Scientist: The target is general stress protein 26 from Flavobacteriaceae, possibly just one domain: MSTQNKYNEEAKKKIKELTEEIETSMMVTALDKTPLNAVPMTQKKIDMHGDIWFLSSGDSDHNKNIIQSSKTQLLYSKPSSKKFISIYGEAEIVVEQSILEELYTSVSDNWFNGTDDPNLTAIKFSPKEAYYWDTKSNKIVSLFKMGVGAVTGSNPDIGEKGKLNV

The starting binder is a 63-residue minibinder: NEKIIKILRKIQKILRKIIKILKKIVRKSKKPSKETEKIIKIIKKLVNLYRQIMAIIIKLLKQ

This is the structural model for those sequences.
């Protein structure tokens, strides 16, 4: 697996690619506490700035944690395609009506009483740093035993991993 | 802080209960009365005010 670090716009593109394919993450809040508070969260969209948006219950523990500390980790995993991404960033609770209406869909009715439900909130997650694993095929050849820093693209394409700086 | 957040949580619960009741009333009536429409408008204004207060509290806690 080759190592490829990506910066700014390339990092945002890779984050968008992997997270849109996986869609559901474990959102980890209160990063200074053990055991970690981690809950499944399915994203609603990624905007033009690279921020990832969720709908969330205002009375949830993870909302309380985000209000106290914005530092948040998203963990996306799709073992069937061997795609993984771990994203560090900052989360913000958003209650603006126009944003809530934009994100709200018919599926949201399973959890909320319409867009006027005071328990309806949005989470805006802004990535800062991420690590990813992205295998283009199900075959994995270990290039790391061959002195990874010197390896070029002469081998079969088995995927990539790397750090994303946003 | 903690006390303000607790009060906002209580207000949120009350507003949610009222919204559930109003939805049941609208579902059961073939035509909502003018009084029911006025109550719905008032509740929407209260939710909007609640959200404005929440936005201010969130900004203050970030400072």
């Amino acid at each position: 697996m080759s190592t490829q670090n990506k910066y700014n716009e390339e990092a945002k593109k890779k984050i968008k690619e992997l997270t849109e394919e996986i869609e559901t993450s474990m959102m980890v809040t209160a990063l200074d506490k053990t055991p970690l508070n981690a809950v499944p969260m399915t994203q609603k969209k990624i905007d033009m700035h690279g921020d990832i948006w969720f709908l969330s219950s205002g009375d949830s523990d993870h909302n309380k944690n985000i209000i106290q500390s914005s530092k948040t980790q998203l963990l996306y995993s799709k073992p069937s395609s061997k795609k993984f991404i771990s994203i560090y960033g900052e989360a913000e609770i958003v209650v603006e009506q126009s944003i809530l209406e934009e994100l709200y869909t018919s599926v949201s009715d399973n959890w909320f009483n319409g867009t006027d439900d005071p328990n309806l909130t949005a989470i805006k997650f802004s990535p800062k740093e991420a690590y990813y694993w992205d295998t283009k095929s199900n075959k994995i050849v270990s290039l790391f035993k061959m002195g990874v820093g010197a390896v070029t693209g002469s081998n079969p394409d088995i995927g990539e991993k790397g750090k994303l700086n946003v | 802080n903690e006390k303000i957040i607790k009060i906002l949580r209580k207000i949120q619960k009350i507003l949610r209960k009222i919204i559930k009741i109003l939805k049941k009333i609208v579902r059961k009536s073939k035509k909502p009365s003018k009084e029911t429409e006025k109550i719905i408008k008032i509740i929407k204004k209260l939710v909007n005010l609640y959200r404005q207060i929440m936005a201010i509290i969130i900004k203050l806690l970030k400072q």

Where does it sit?

Colleague: Its first helix lies along target Asn113 and Asp117 to Asn119, while its second reaches target Ile67, Ile93, Val95 and Gln97. All structures and effects here are model predictions, untested by experiment.

Scientist: Do arginine 16 to histidine, isoleucine 19 to valine and tyrosine 50 to glutamate improve on the start?

Colleague: No, predicted binding declines. The binder shifts, position 16 loses its salt bridge to target Asp117, and Glu50 only grazes target Pro118, where tyrosine packed. An acid may also be unwelcome near target Asp116.

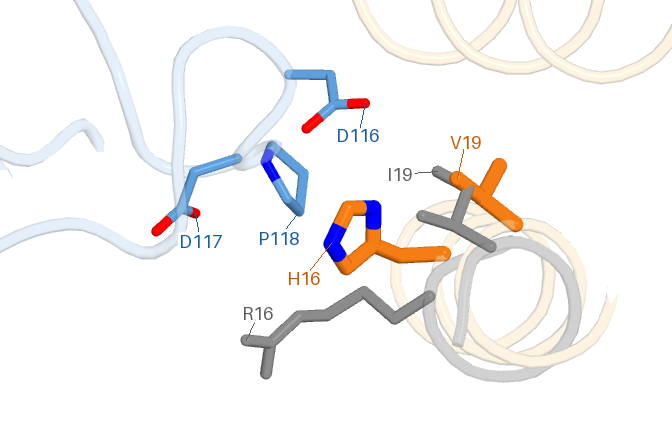
Arginine 16 to histidine and isoleucine 19 to valine by target Asp116, Asp117 and Pro118, with old side chains gray, new ones orange and target residues blue. Each close-up shows one of several predicted models, with close polar atoms joined by dashes; the text counts only contacts that most of the models share.

Scientist: Is the effect of glutamate 2 to lysine, arginine 9 to glutamine and tyrosine 50 to phenylalanine positive, negative or null?

Colleague: Negative, as modelled. Gln9 removes a like-charge pairing with target Lys64 but gives up packing there. Lys2 merely brushes target Gln68, and Phe50 has less contact with target Pro118 than tyrosine.

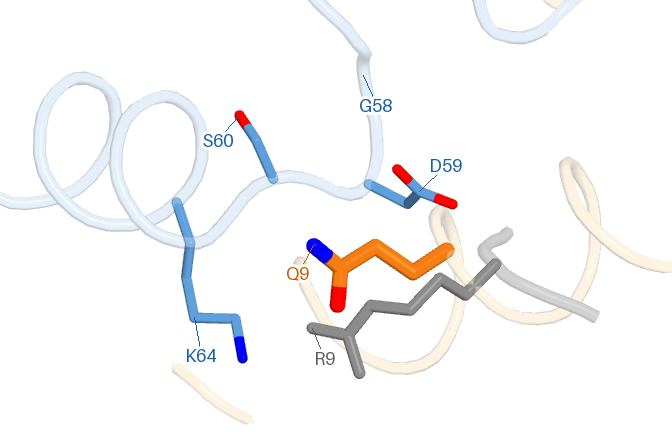
Arginine 9 to glutamine by target Gly58, Asp59, Ser60 and Lys64.

Scientist: After glutamine 12 to tyrosine and isoleucine 58 to valine, does it bind more or less avidly?

Colleague: Far less, the prediction suggests, with no reliable placement. Gln12 hydrogen-bonded to target Asn119, and Ile58 rested against target Ile67 and Ile93. Tyrosine may be too bulky, or valine too short.

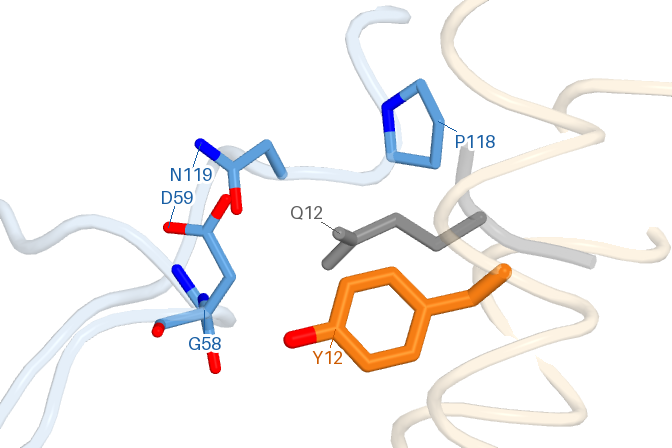
Glutamine 12 to tyrosine, overlaid on the parent pose, by target Gly58, Asp59, Pro118 and Asn119.

Scientist: Do arginine 16 to tyrosine and lysine 20 to isoleucine improve binding?

Colleague: No, predicted binding is on a par. Tyr16 keeps contact with target Pro118 without the salt bridge, and Ile20 leaves target Asn113. In the shifted pose, binder Lys23 pairs with target Asp116, perhaps compensating.

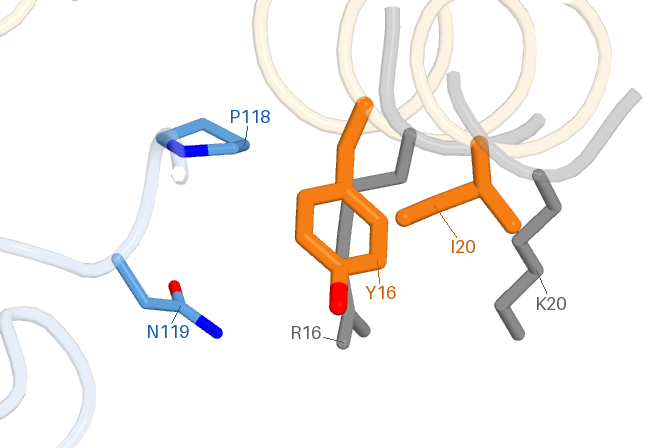
Arginine 16 to tyrosine and lysine 20 to isoleucine by target Pro118 and Asn119.

Scientist: What effect do leucine 15 to alanine and lysine 62 to tyrosine have?

Colleague: A strongly negative one in the model, which finds no convincing pose. Tyrosine cannot reproduce Lys62's salt bridge to target Glu92. Leu15 only skimmed target Pro118, but might support the binder's fold.

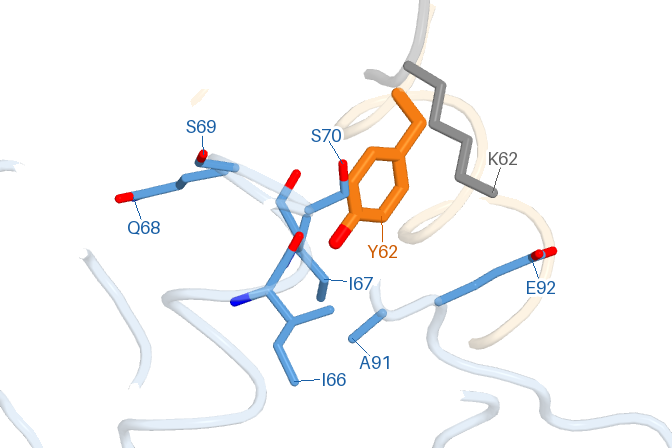
Lysine 62 to tyrosine, overlaid on the parent pose, by target Ile67, Gln68 and Glu92.

Scientist: After alanine 55 to glycine and isoleucine 58 to leucine, is binding tighter or looser?

Colleague: Apparently neither; computed binding looks unchanged. Gly55 grazes target Val95 as alanine did. Leu58 retains target Ile67 and Ile93 and adds Val95, so this hydrophobic patch seems to accept either isomer.

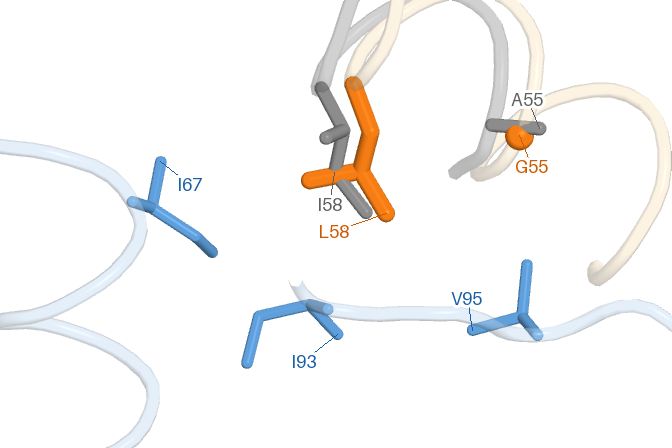
Isoleucine 58 to leucine and alanine 55 to glycine by target Ile67, Ile93 and Val95.

Scientist: Do lysine 20 to tyrosine, arginine 51 to tryptophan and leucine 61 to valine beat the parent sequence, still the starting one?

Colleague: No, predicted binding falls sharply, and the placement becomes uncertain. Arg51 lay against target Val95 and Leu100, hydrogen-bonding to Gln97 and the backbone of Thr115 and Asp117. Tryptophan cannot match that network, though disturbing Lys20 at target Asn113 or Leu61 at target Ile67 could also matter.

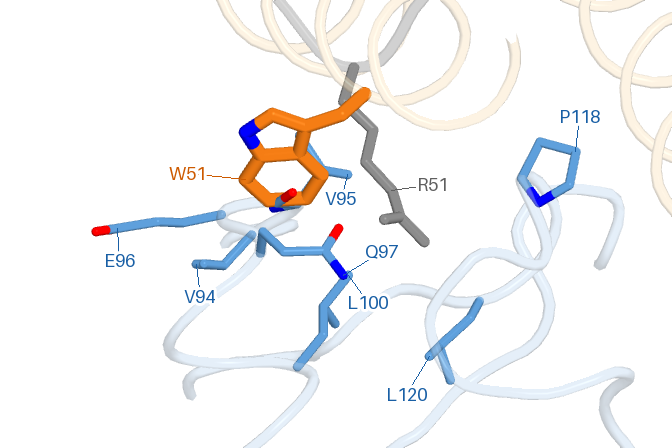
Arginine 51 to tryptophan, overlaid on the parent pose, by target Val95, Gln97, Leu100 and Pro118.

Scientist: Are isoleucine 14 to glycine and leucine 61 to isoleucine positive, negative or null?

Colleague: Positive, by prediction, and this variant becomes the parent sequence. Position 14 stays off the target, and Ile61 meets target Ile67 as leucine did. The gain may come from a shifted pose, in which binder Arg16 reaches target Asp59 and Asn119, and binder Lys23 bonds to the backbone of target Asp116.

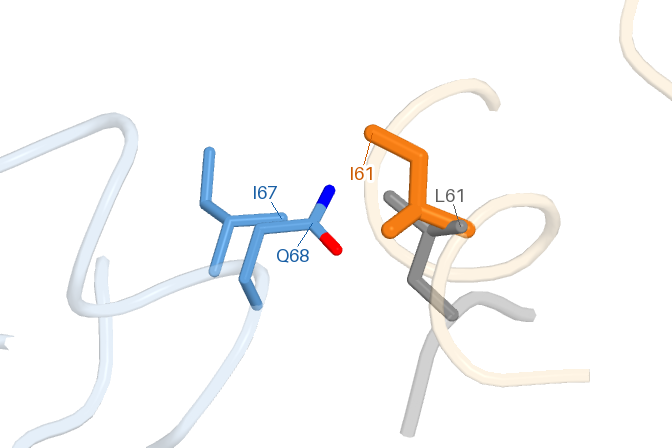
Leucine 61 to isoleucine by target Ile67 and Gln68.

Scientist: After serine 33 to threonine, lysine 44 to arginine and asparagine 48 to leucine, does it bind more or less avidly?

Colleague: More avidly, the model suggests, so all three carry forward. The contacts don't explain it: Lys44 touched target Asp116, whereas none of the new residues makes lasting contact in this structure.

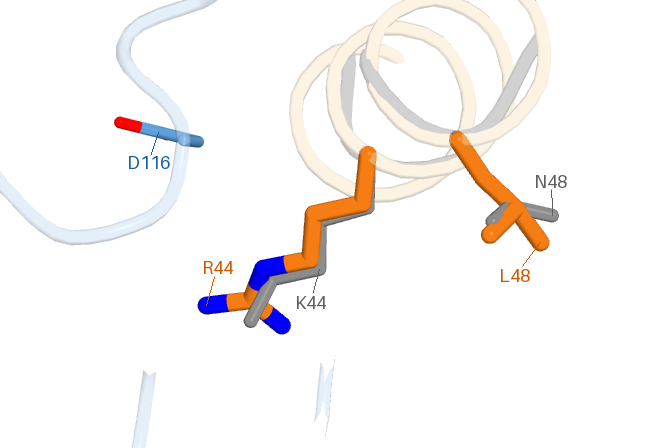
Lysine 44 to arginine and asparagine 48 to leucine by target Asp116.

Scientist: Do tyrosine 50 to lysine and alanine 55 to serine improve on that?

Colleague: No, modelled binding drops steeply, with no dependable pose. Lysine lacks the ring that sat on target Pro118, and serine puts a hydroxyl beside hydrophobic target Val95. Either could be costly.

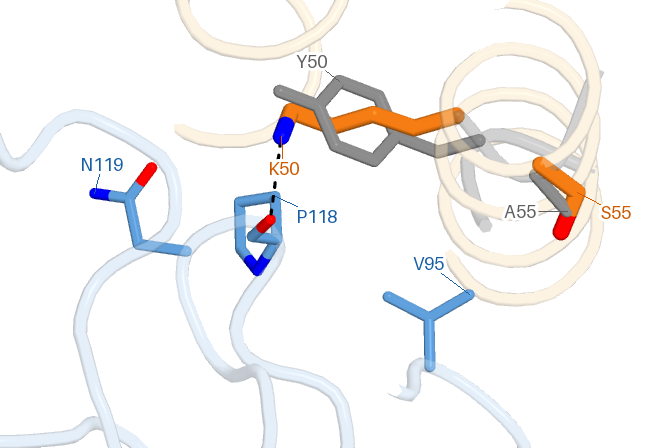
Tyrosine 50 to lysine and alanine 55 to serine by target Val95, Pro118 and Asn119.

Scientist: How do lysine 23 to tyrosine, isoleucine 43 to lysine and valine 47 to arginine affect affinity?

Colleague: Very negatively, as computed; no trustworthy complex emerges. All three original residues lay by target Asp116, with Lys23 bonding to its backbone. Long cations at 43 and 47 might complement that acid, but may disrupt close packing.

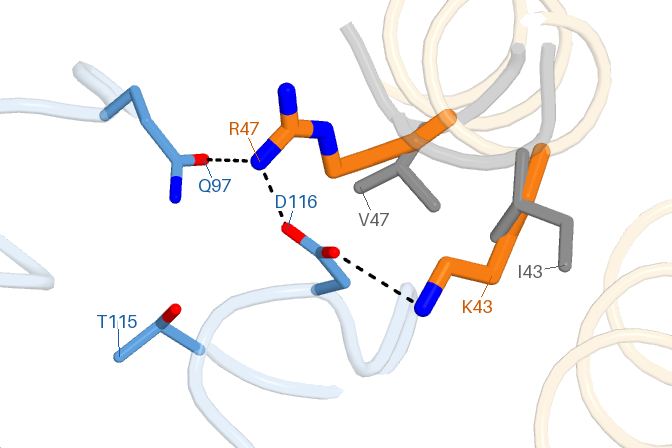
Valine 47 to arginine and isoleucine 43 to lysine by target Gln97, Thr115 and Asp116.

Scientist: After arginine 16 to asparagine and isoleucine 18 to glutamate, is binding stronger or weaker?

Colleague: Stronger, by prediction, making this the parent sequence. Asn16 gives up arginine's bonds to target Asp59 and Asn119 and only brushes Pro118, while position 18 stays clear of the target. These contacts leave the gain unexplained.

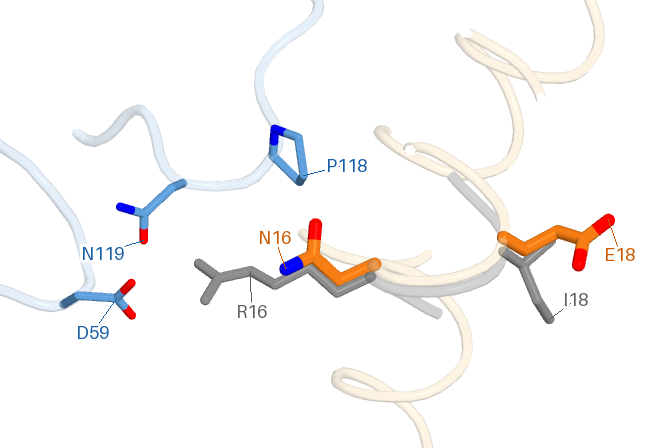
Arginine 16 to asparagine and isoleucine 18 to glutamate by target Asp59, Pro118 and Asn119.

Scientist: Do lysine 30 to serine and lysine 31 to arginine improve binding?

Colleague: No, expected binding is comparable, so the parent sequence stays. Both loop lysines only skimmed target Trp111. Arg31 still does and Ser30 doesn't, suggesting little is at stake there.

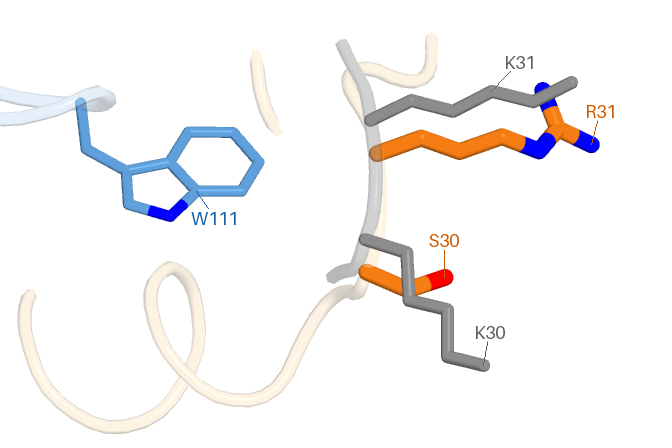
Lysine 31 to arginine and lysine 30 to serine by target Trp111.

Scientist: Are arginine 27 to alanine and arginine 51 to lysine positive, negative or null?

Colleague: Strongly negative, in the prediction. Ala27 forfeits a salt bridge to target Asp109 and packing against Trp111 and Phe112, and binder Val26 loses those rings too. Lys51 keeps its bonds to target Gln97 and the Asp117 backbone, but loses Val95 and Thr115. Keeping the charge preserves only part of arginine's role.

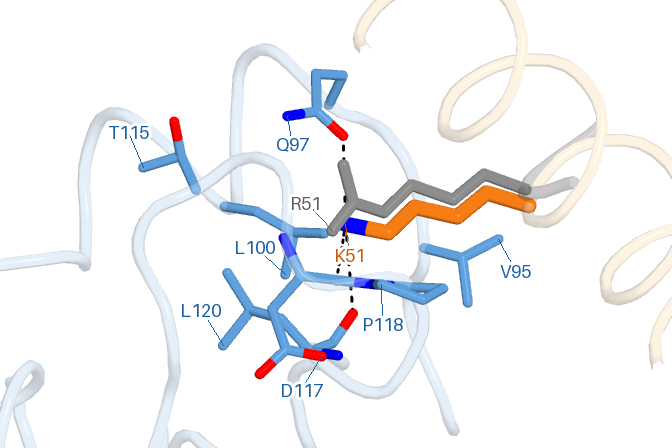
Arginine 51 to lysine by target Val95, Gln97, Leu100, Thr115 and Asp117.

Scientist: After arginine 27 to tyrosine, proline 32 to lysine and isoleucine 40 to methionine, does it bind more or less avidly?

Colleague: Much less, as modelled. All three positions lose target Trp111, 27 and 40 also lose Phe112, and the salt bridge to target Asp109 goes. This aromatic patch seems to need a precise fit.

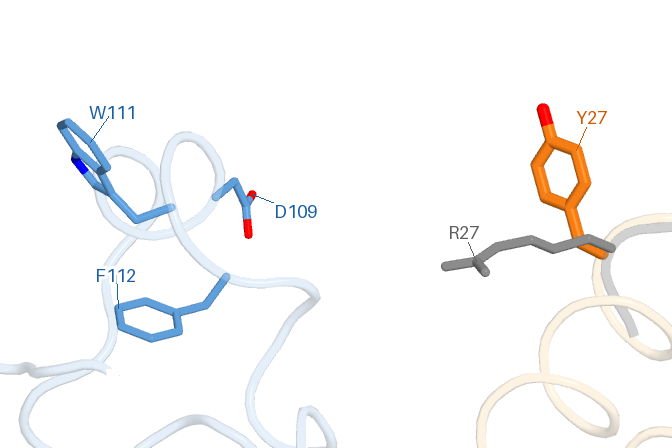
Arginine 27 to tyrosine by target Asp109, Trp111 and Phe112.

Scientist: Do valine 26 to tyrosine, arginine 44 to asparagine and alanine 55 to isoleucine improve binding?

Colleague: No, predicted binding declines greatly, without a credible pose. In the current parent sequence, Arg44 forms a salt bridge with target Asp116, which asparagine cannot. Tyr26 may crowd target Trp111 and Phe112, and Ile55 may crowd target Val95.

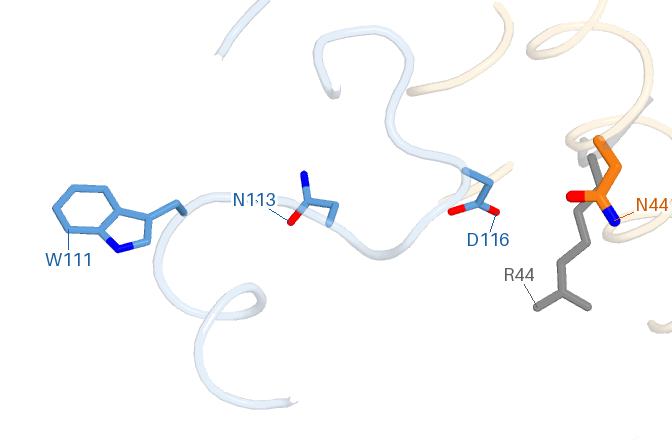
Arginine 44 to asparagine by target Trp111, Asn113 and Asp116.

Scientist: Which design is best overall?

Colleague: The one carrying Gly14, Asn16, Glu18, Thr33, Arg44, Leu48 and Ile61, with a confidently modelled interface and far better predicted binding than the start: NEKIIKILRKIQKGLNKEIKILKKIVRKSKKPTKETEKIIKIIRKLVLLYRQIMAIIIKLIKQ

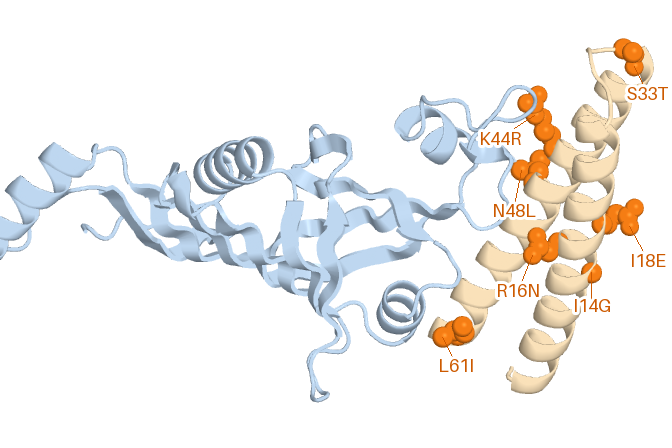
The final complex, with the target pale blue, the binder pale orange and side chains differing from the start as orange spheres.

Scientist: What does this target want from a binder?

Colleague: Replacements came in groups, so single positions are inferences. The predictions favor compact nonpolar residues, binder Val26, Pro32, Ile40 and Ile43, around target Trp111 and Phe112, with binder Arg27 covering those rings and pairing with target Asp109. Target Asp116 suits binder Lys23 and Arg44, alongside nonpolar Val47.

Farther along, they favor binder Tyr50 on target Pro118, and Arg51, whose stem packs while its tip bonds to target Gln97 and nearby backbone. The patch of target Ile67, Ile93 and Val95 takes binder Met54, isoleucine or leucine at 58 and 61, and a tiny residue at 55.

They disfavor variants that replace Arg27, Tyr50 or Arg51, add charge at 43 and 47, enlarge 26 or 55, or shorten 58 or 61 to valine.